# Shaping a minibinder for a Zn-ribbon OB-fold protein

The target is a Zn-ribbon domain-containing OB-fold protein from Halomicroarcula marina.

Target sequence: MSPDQDQRRGHDAFLDAVDADDAFYVECSNGHGSLPPRRACPHCGDQQLAERSLPETGRVQAHTVVHVPTEEFAGRAPYVTAIADFGPVTLTGLVVDSRAEDVENGMTVAVDTDETPEGDTSALVFVPR

Starting binder sequence: VRAYREDGRLVLEITDKNGNTVRFYVDGPITAAIAFLNGRLYEFLVKRLDDGTYLLTMRRQFDDREWTVRVREEDN

The predicted pose of the binder on its target:
């Protein structure tokens, strides 16, 4: 089918979609959700992939405090990263708008973007709800 | 990539090709971290396997390329 599959690949495409309140994930014809978009489903190898809307909230499954980042991220340390379950996919992002000690597994979060301090790169963040 | 104990906690240490390192604690069966390596933002996902080793997946966030390596805790 589509010659435009490359439009939805890579770091910026998903983060741009989040910033526009149009976050998506990719679903294969066997119903497996994934991110980032690949040539084939990482679960079953199916090559028929379609975009689906990402659920608006997810729940934190696990979190880690990063105390010793690389030098490029030193201005943010300590910071919290989390794995959040959005149902069809699990995402990894930074937890913002919360003290590190207040982050708990089971928290409800929504996706957003934030700029990294070192580059023109955006990061996926989780905002408590 | 190295895995070792520090004060009883498992530490995963990742060094890029420029010598930059990030360290984070691995607690429980799944741990994730985000760090800036090689001038880019990377996700690290660590899963504890049934044989006591760890599966580390590394990728630039939302990139379709990823690298997976099995990591064994160092003897200390």

All structures and outcomes described here are computed predictions, and none has been measured experimentally.

## The binder's strands and the Gln61 loop

The first candidate, with R23L, A32L, E43Y and Q61A, ranks lower than the starting design. Originally, binder Arg23 and Ala32 make backbone hydrogen bonds to target Val68 and Thr81 respectively, and binder Gln61 bonds to the backbone of target Thr92. The candidate cannot be placed reliably on the target, so its contacts are unknown.

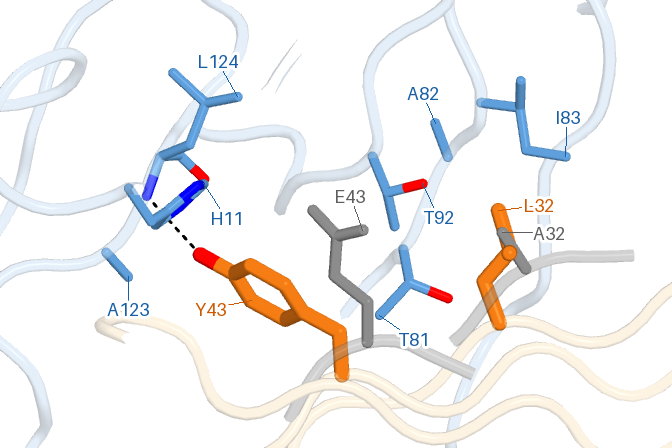
A32L and E43Y near target Thr81, Ile83 and Thr92, with old side chains gray, new ones orange and target residues blue. Dashes in these pictures mark polar contacts in a single prediction; the discussion ignores those that don't recur across predictions.

Combining A32L, L41G and E66L is predicted to impair binding. No dependable pose emerges, but glycine removes the side chain that rests on target Phe73, Thr116 and Ala123, and leucine cannot reproduce binder Glu66's salt bridge to target Arg38.

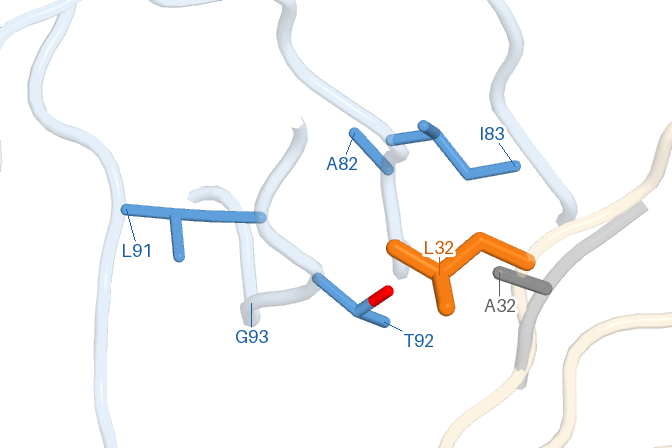
A32L, laid onto the earlier design's pose, near target Ile83, Leu91 and Thr92.

The calculation disfavors A33K with F62Y. Binder Ala33 grazes target Val66 and Thr81, while binder Phe62 nestles against target Phe14, Leu15 and Leu124. A charge and a hydroxyl may suit these largely nonpolar surroundings poorly, though the new pose is uncertain.

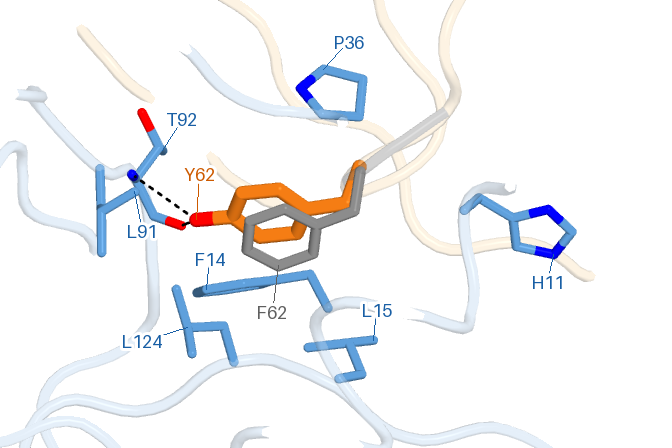
F62Y among target Phe14, Leu15 and Leu124.

N20L, T31I and E43N together rank lower. Polar binder side chains originally lie beside target Thr70, Thr64 and Thr92 respectively, with real packing only at binder Thr31. Without a trustworthy new pose, the contacts cannot explain the drop.

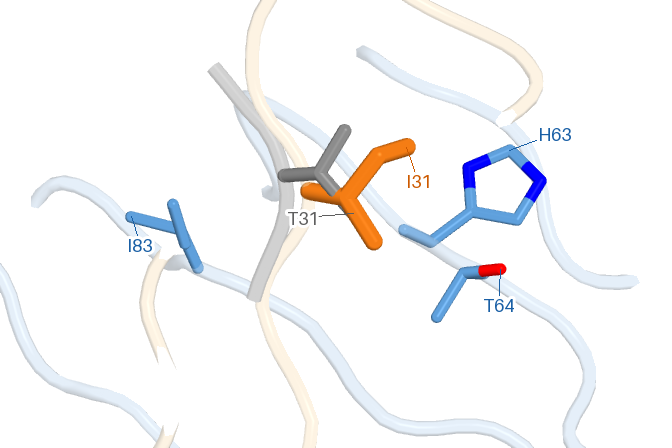
T31I beside target His63, Thr64 and Ile83.

A candidate carrying A33T, L45F and E66D is predicted to diminish binding. Binder Ala33 and Leu45 have only marginal contacts to lose. The shorter aspartate might reach target Arg38 less easily than glutamate does, but the complex is too uncertain to tell.

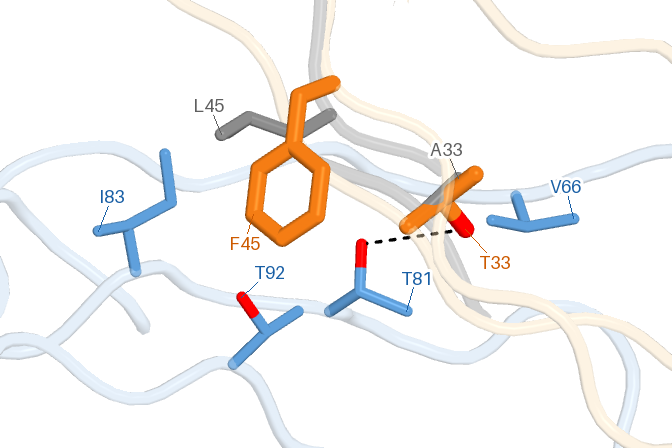
A33T and L45F near target Val66, Thr81, Ile83 and Thr92.

T21N with Y25I is also disfavored. Binder Thr21 skims target Val68 through Thr70, and binder Tyr25 brushes target Thr64. These light contacts do not explain why the candidate lacks a clear pose.

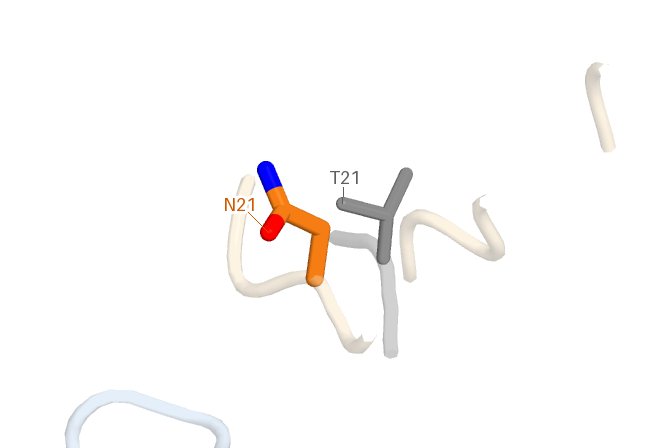
T21N, with no target residue near enough to draw.

Pairing A33T with F36N ranks lower. Binder Phe36 lies against target Glu72, Phe73 and Glu118. Losing its aromatic surface is a plausible cost, although the new placement is unreliable and A33T may contribute.

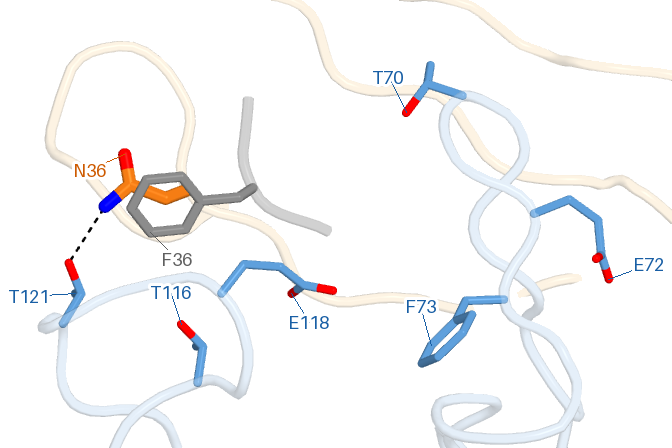
F36N near target Thr70, Glu72, Phe73 and Glu118.

V22T, T31L, A32F and R59V are jointly predicted to impair binding. Binder Val22, Thr31 and Ala32 originally meet target Pro69, Thr64 and Ile83 respectively. Phenylalanine may crowd the backbone hydrogen bond at position 32, but no credible pose is available to check this.

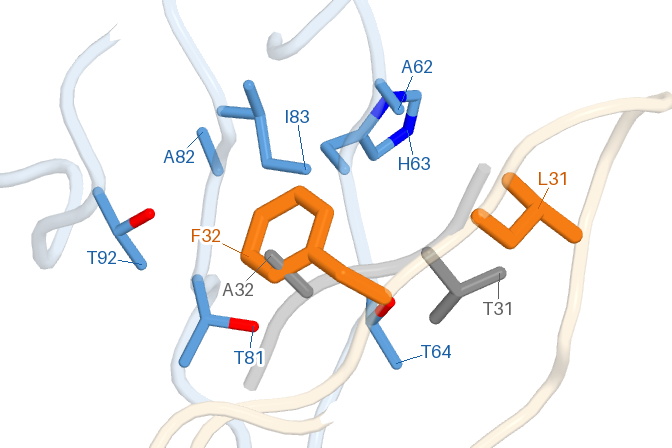
A32F and T31L near target Thr64, Thr81 and Ile83.

## Around target Pro36

D63E alone ranks about the same as the starting design and is not kept. Either acidic side chain only grazes target Pro36, consistent with a neutral exchange. Elsewhere, binder Phe36 gains contact with target Thr116, while binder Ile34 loses target Leu94.

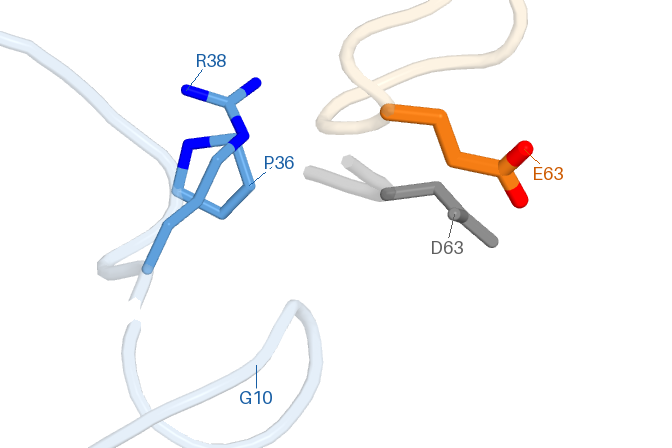
D63E near target Gly10, Pro36 and Arg38.

The single substitution R59W is disfavored. Binder Arg59 lightly touches target Leu35 and Pro36, and the tryptophan version has no well-defined pose. A rigid, bulky ring may fit here less easily than a flexible chain.

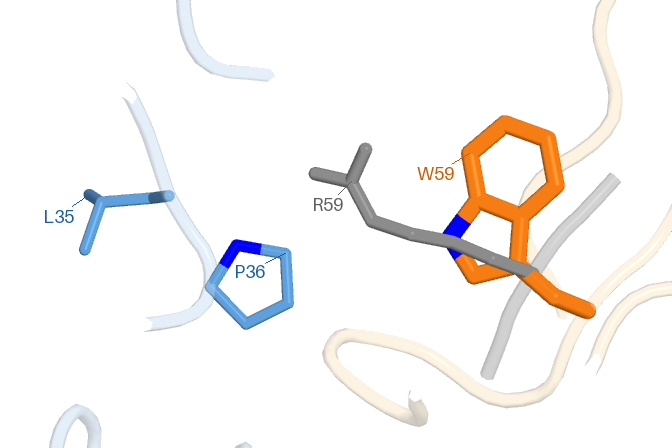
R59W beside target Leu35 and Pro36.

T21L, R23V, L45M and R59W together rank lower, leaving the starting sequence as the working design. Valine could in principle keep binder Arg23's backbone bond to target Val68, but the new contacts are unresolved. R59W, unfavorable alone, may be enough to explain the result.

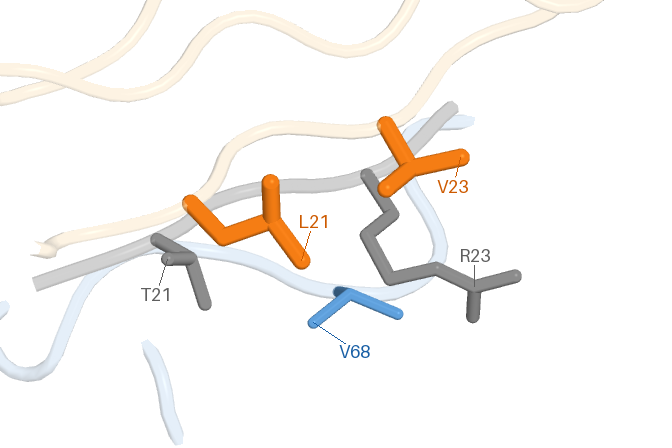
R23V and T21L near target Val68.

## Around target His67, Glu72 and Arg38

V11W with D64E ranks far higher and becomes the working design. Binder Val11 has no steady contact, whereas Trp11 rests on target His67, plausibly because its broad ring reaches farther. Binder Arg23 shifts its backbone pairing from target Val68 to His67, and binder Phe24 gains packing against target Thr64.

There are losses too: binder Glu64 lacks Asp64's backbone bond to target Arg38, and binder Phe36 loses its bond to target Thr70. The rearranged strand pairing may underlie the gain, but neither substitution is tested alone.

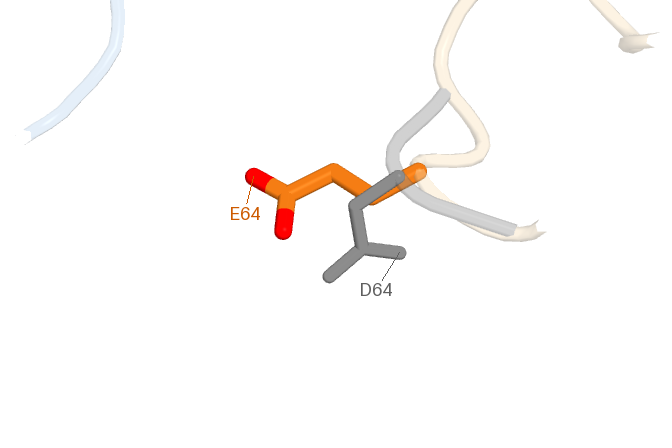
D64E, with the old binder laid onto the new pose and no target residue near enough to draw.

L37H is predicted to improve binding and is carried forward. Binder Leu37 only brushes target Glu72, and His37 has no persistent contact. The benefit may be indirect: a more polar residue could suit this peripheral site, and binder Phe62 gains packing against target His11 and Leu15.

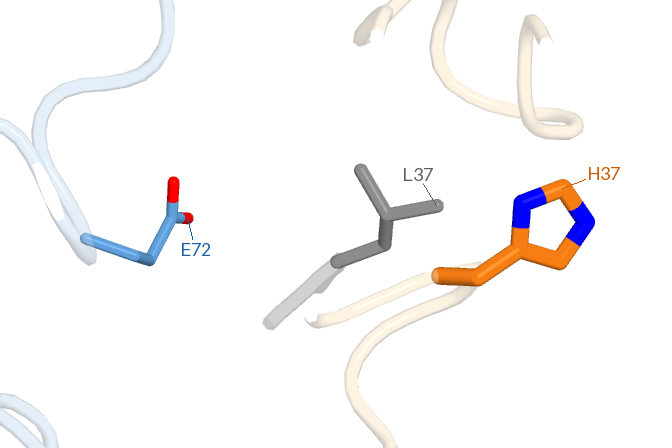
L37H near target Glu72.

T31S with E64D leaves the ranking essentially unchanged and is not adopted. Serine gives up binder Thr31's packing against target Thr64. Binder Glu64, which in the current working design packs and makes a backbone bond with target Arg38, becomes an aspartate that scarcely reaches it. Tolerance of this reversal hints that V11W matters more than D64E.

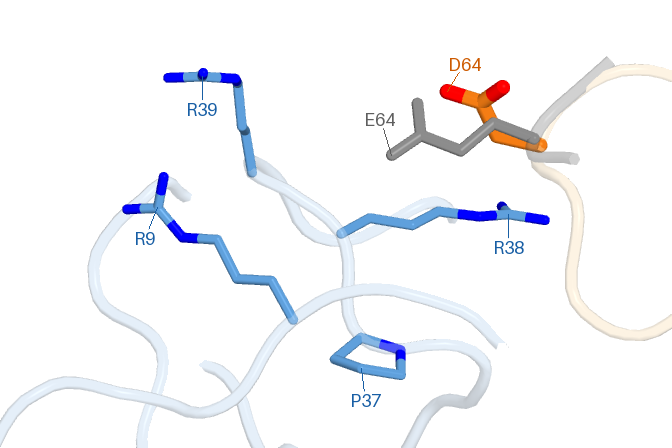
E64D near target Arg9, Pro37, Arg38 and Arg39.

## Around target Thr92, His11 and Thr64

The calculation disfavors A35V, E43L and R59E together. Binder Val35 remains a marginal contact, Leu43 packs more closely on target Thr92, and binder Glu59 removes a positive charge near target Arg38. This looks locally reasonable, but binder Ala32 loses target Thr92, and binder Leu41 loses target Thr121 and Ala123. Those losses may outweigh the gains.

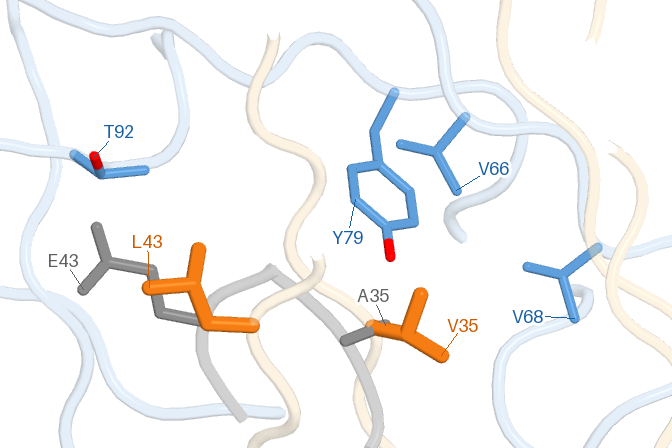
A35V and E43L near target Val66, Tyr79 and Thr92.

A3I, L12F, D27N and D63E are predicted to boost binding, and all join the working design. None of these positions previously holds a steady contact. Now binder Asn27 hydrogen-bonds to the backbone of target His63, perhaps because an amide can donate a bond where a carboxylate cannot, and the longer binder Glu63 reaches target Gly10. Binder Ile3 and Phe12 stay off the interface, and the credit cannot be apportioned.

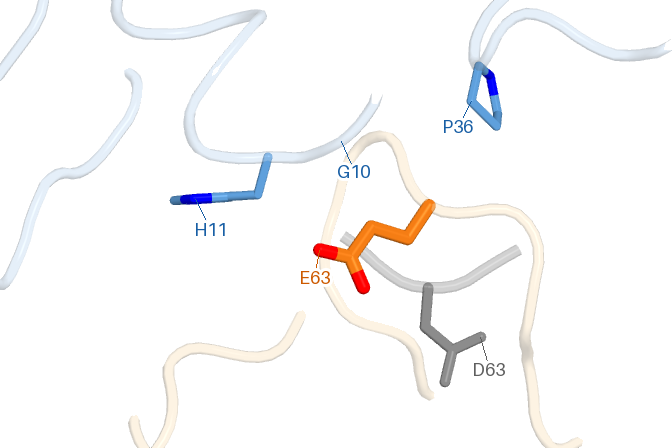
D63E beside target Gly10, His11 and Pro36.

The candidate with Y25E, G28S and Y42M ranks higher and becomes the working design. Binder Glu25 keeps the backbone bond to target Thr64 while shedding tyrosine's packing on Thr64 and Val65, suggesting that the ring is dispensable here. Binder Ser28 grazes target Ala62, and binder Met42 makes no lasting contact. Farther away, binder Arg60 gains a salt bridge to target Asp12 and binder Glu63 meets target His11, which may explain the improvement.

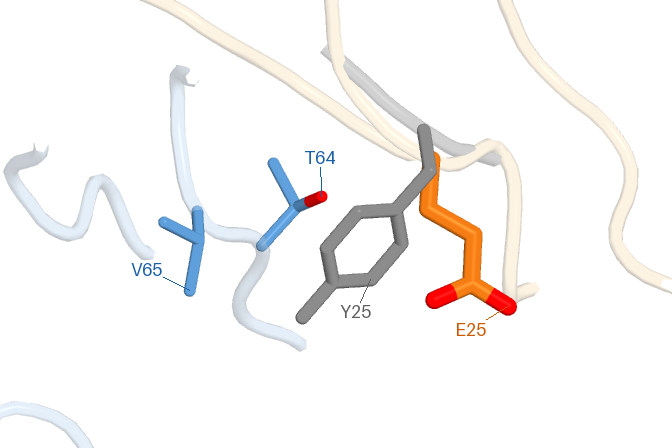
Y25E beside target Thr64 and Val65.

A32V alone ranks far lower. Valine retains alanine's backbone bond to target Thr81 and its packing against Ile83 and Thr92, yet binder Arg60 loses its hold on target His11 and Asp12. The branched side chain may nudge the binder enough to disturb that loop. This fits the lower ranks of the candidates containing leucine or phenylalanine here.

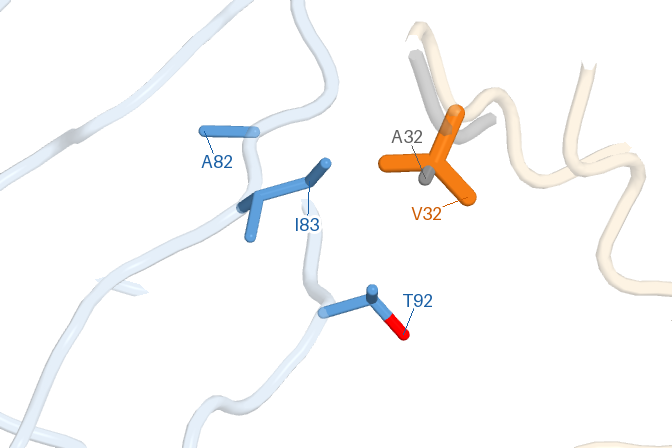
A32V beside target Ala82, Ile83 and Thr92.

## The whole interface

The best design ranks far higher than the start and has a confidently predicted interface. It carries A3I, V11W, L12F, Y25E, D27N, G28S, L37H, Y42M, D63E and D64E.

Final binder sequence: VRIYREDGRLWFEITDKNGNTVRFEVNSPITAAIAFHNGRLMEFLVKRLDDGTYLLTMRRQFEEREWTVRVREEDN

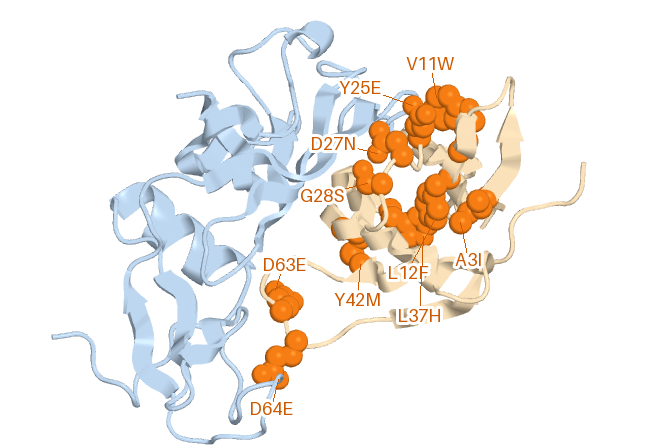
The final complex, with the target pale blue, the binder pale orange and side chains that differ from the start as orange spheres.

The predictions favor a binder that engages this target through backbone hydrogen bonds, from binder positions 23, 25, 32 and 34 to target His67, Thr64, Thr81 and Tyr79 respectively. Position 32 fares best as a small alanine, while nonpolar binder Ile34 covers target Thr92 through Leu94.

Around these bonds, the favored design places aromatic rings: binder Trp11 on target His67, Phe24 on target Thr64 and Val66, Phe36 on target Phe73 and Thr116, and Phe62 among target Phe14, Leu35, Leu91 and Leu124. Binder Leu41 adds nonpolar packing against target Thr121 and Ala123. Polar groups complete the interface, with the amides of binder Asn27 and Gln61 bonding to the target backbone at His63 and Thr92, and positive binder Arg60 pairing with target Asp12.

The predictions argue most clearly against extra bulk at binder position 32 and tryptophan at 59. Replacing binder Phe36, Leu41 or Phe62 with smaller or more polar residues also looks unfavorable, though that evidence comes only from combined substitutions.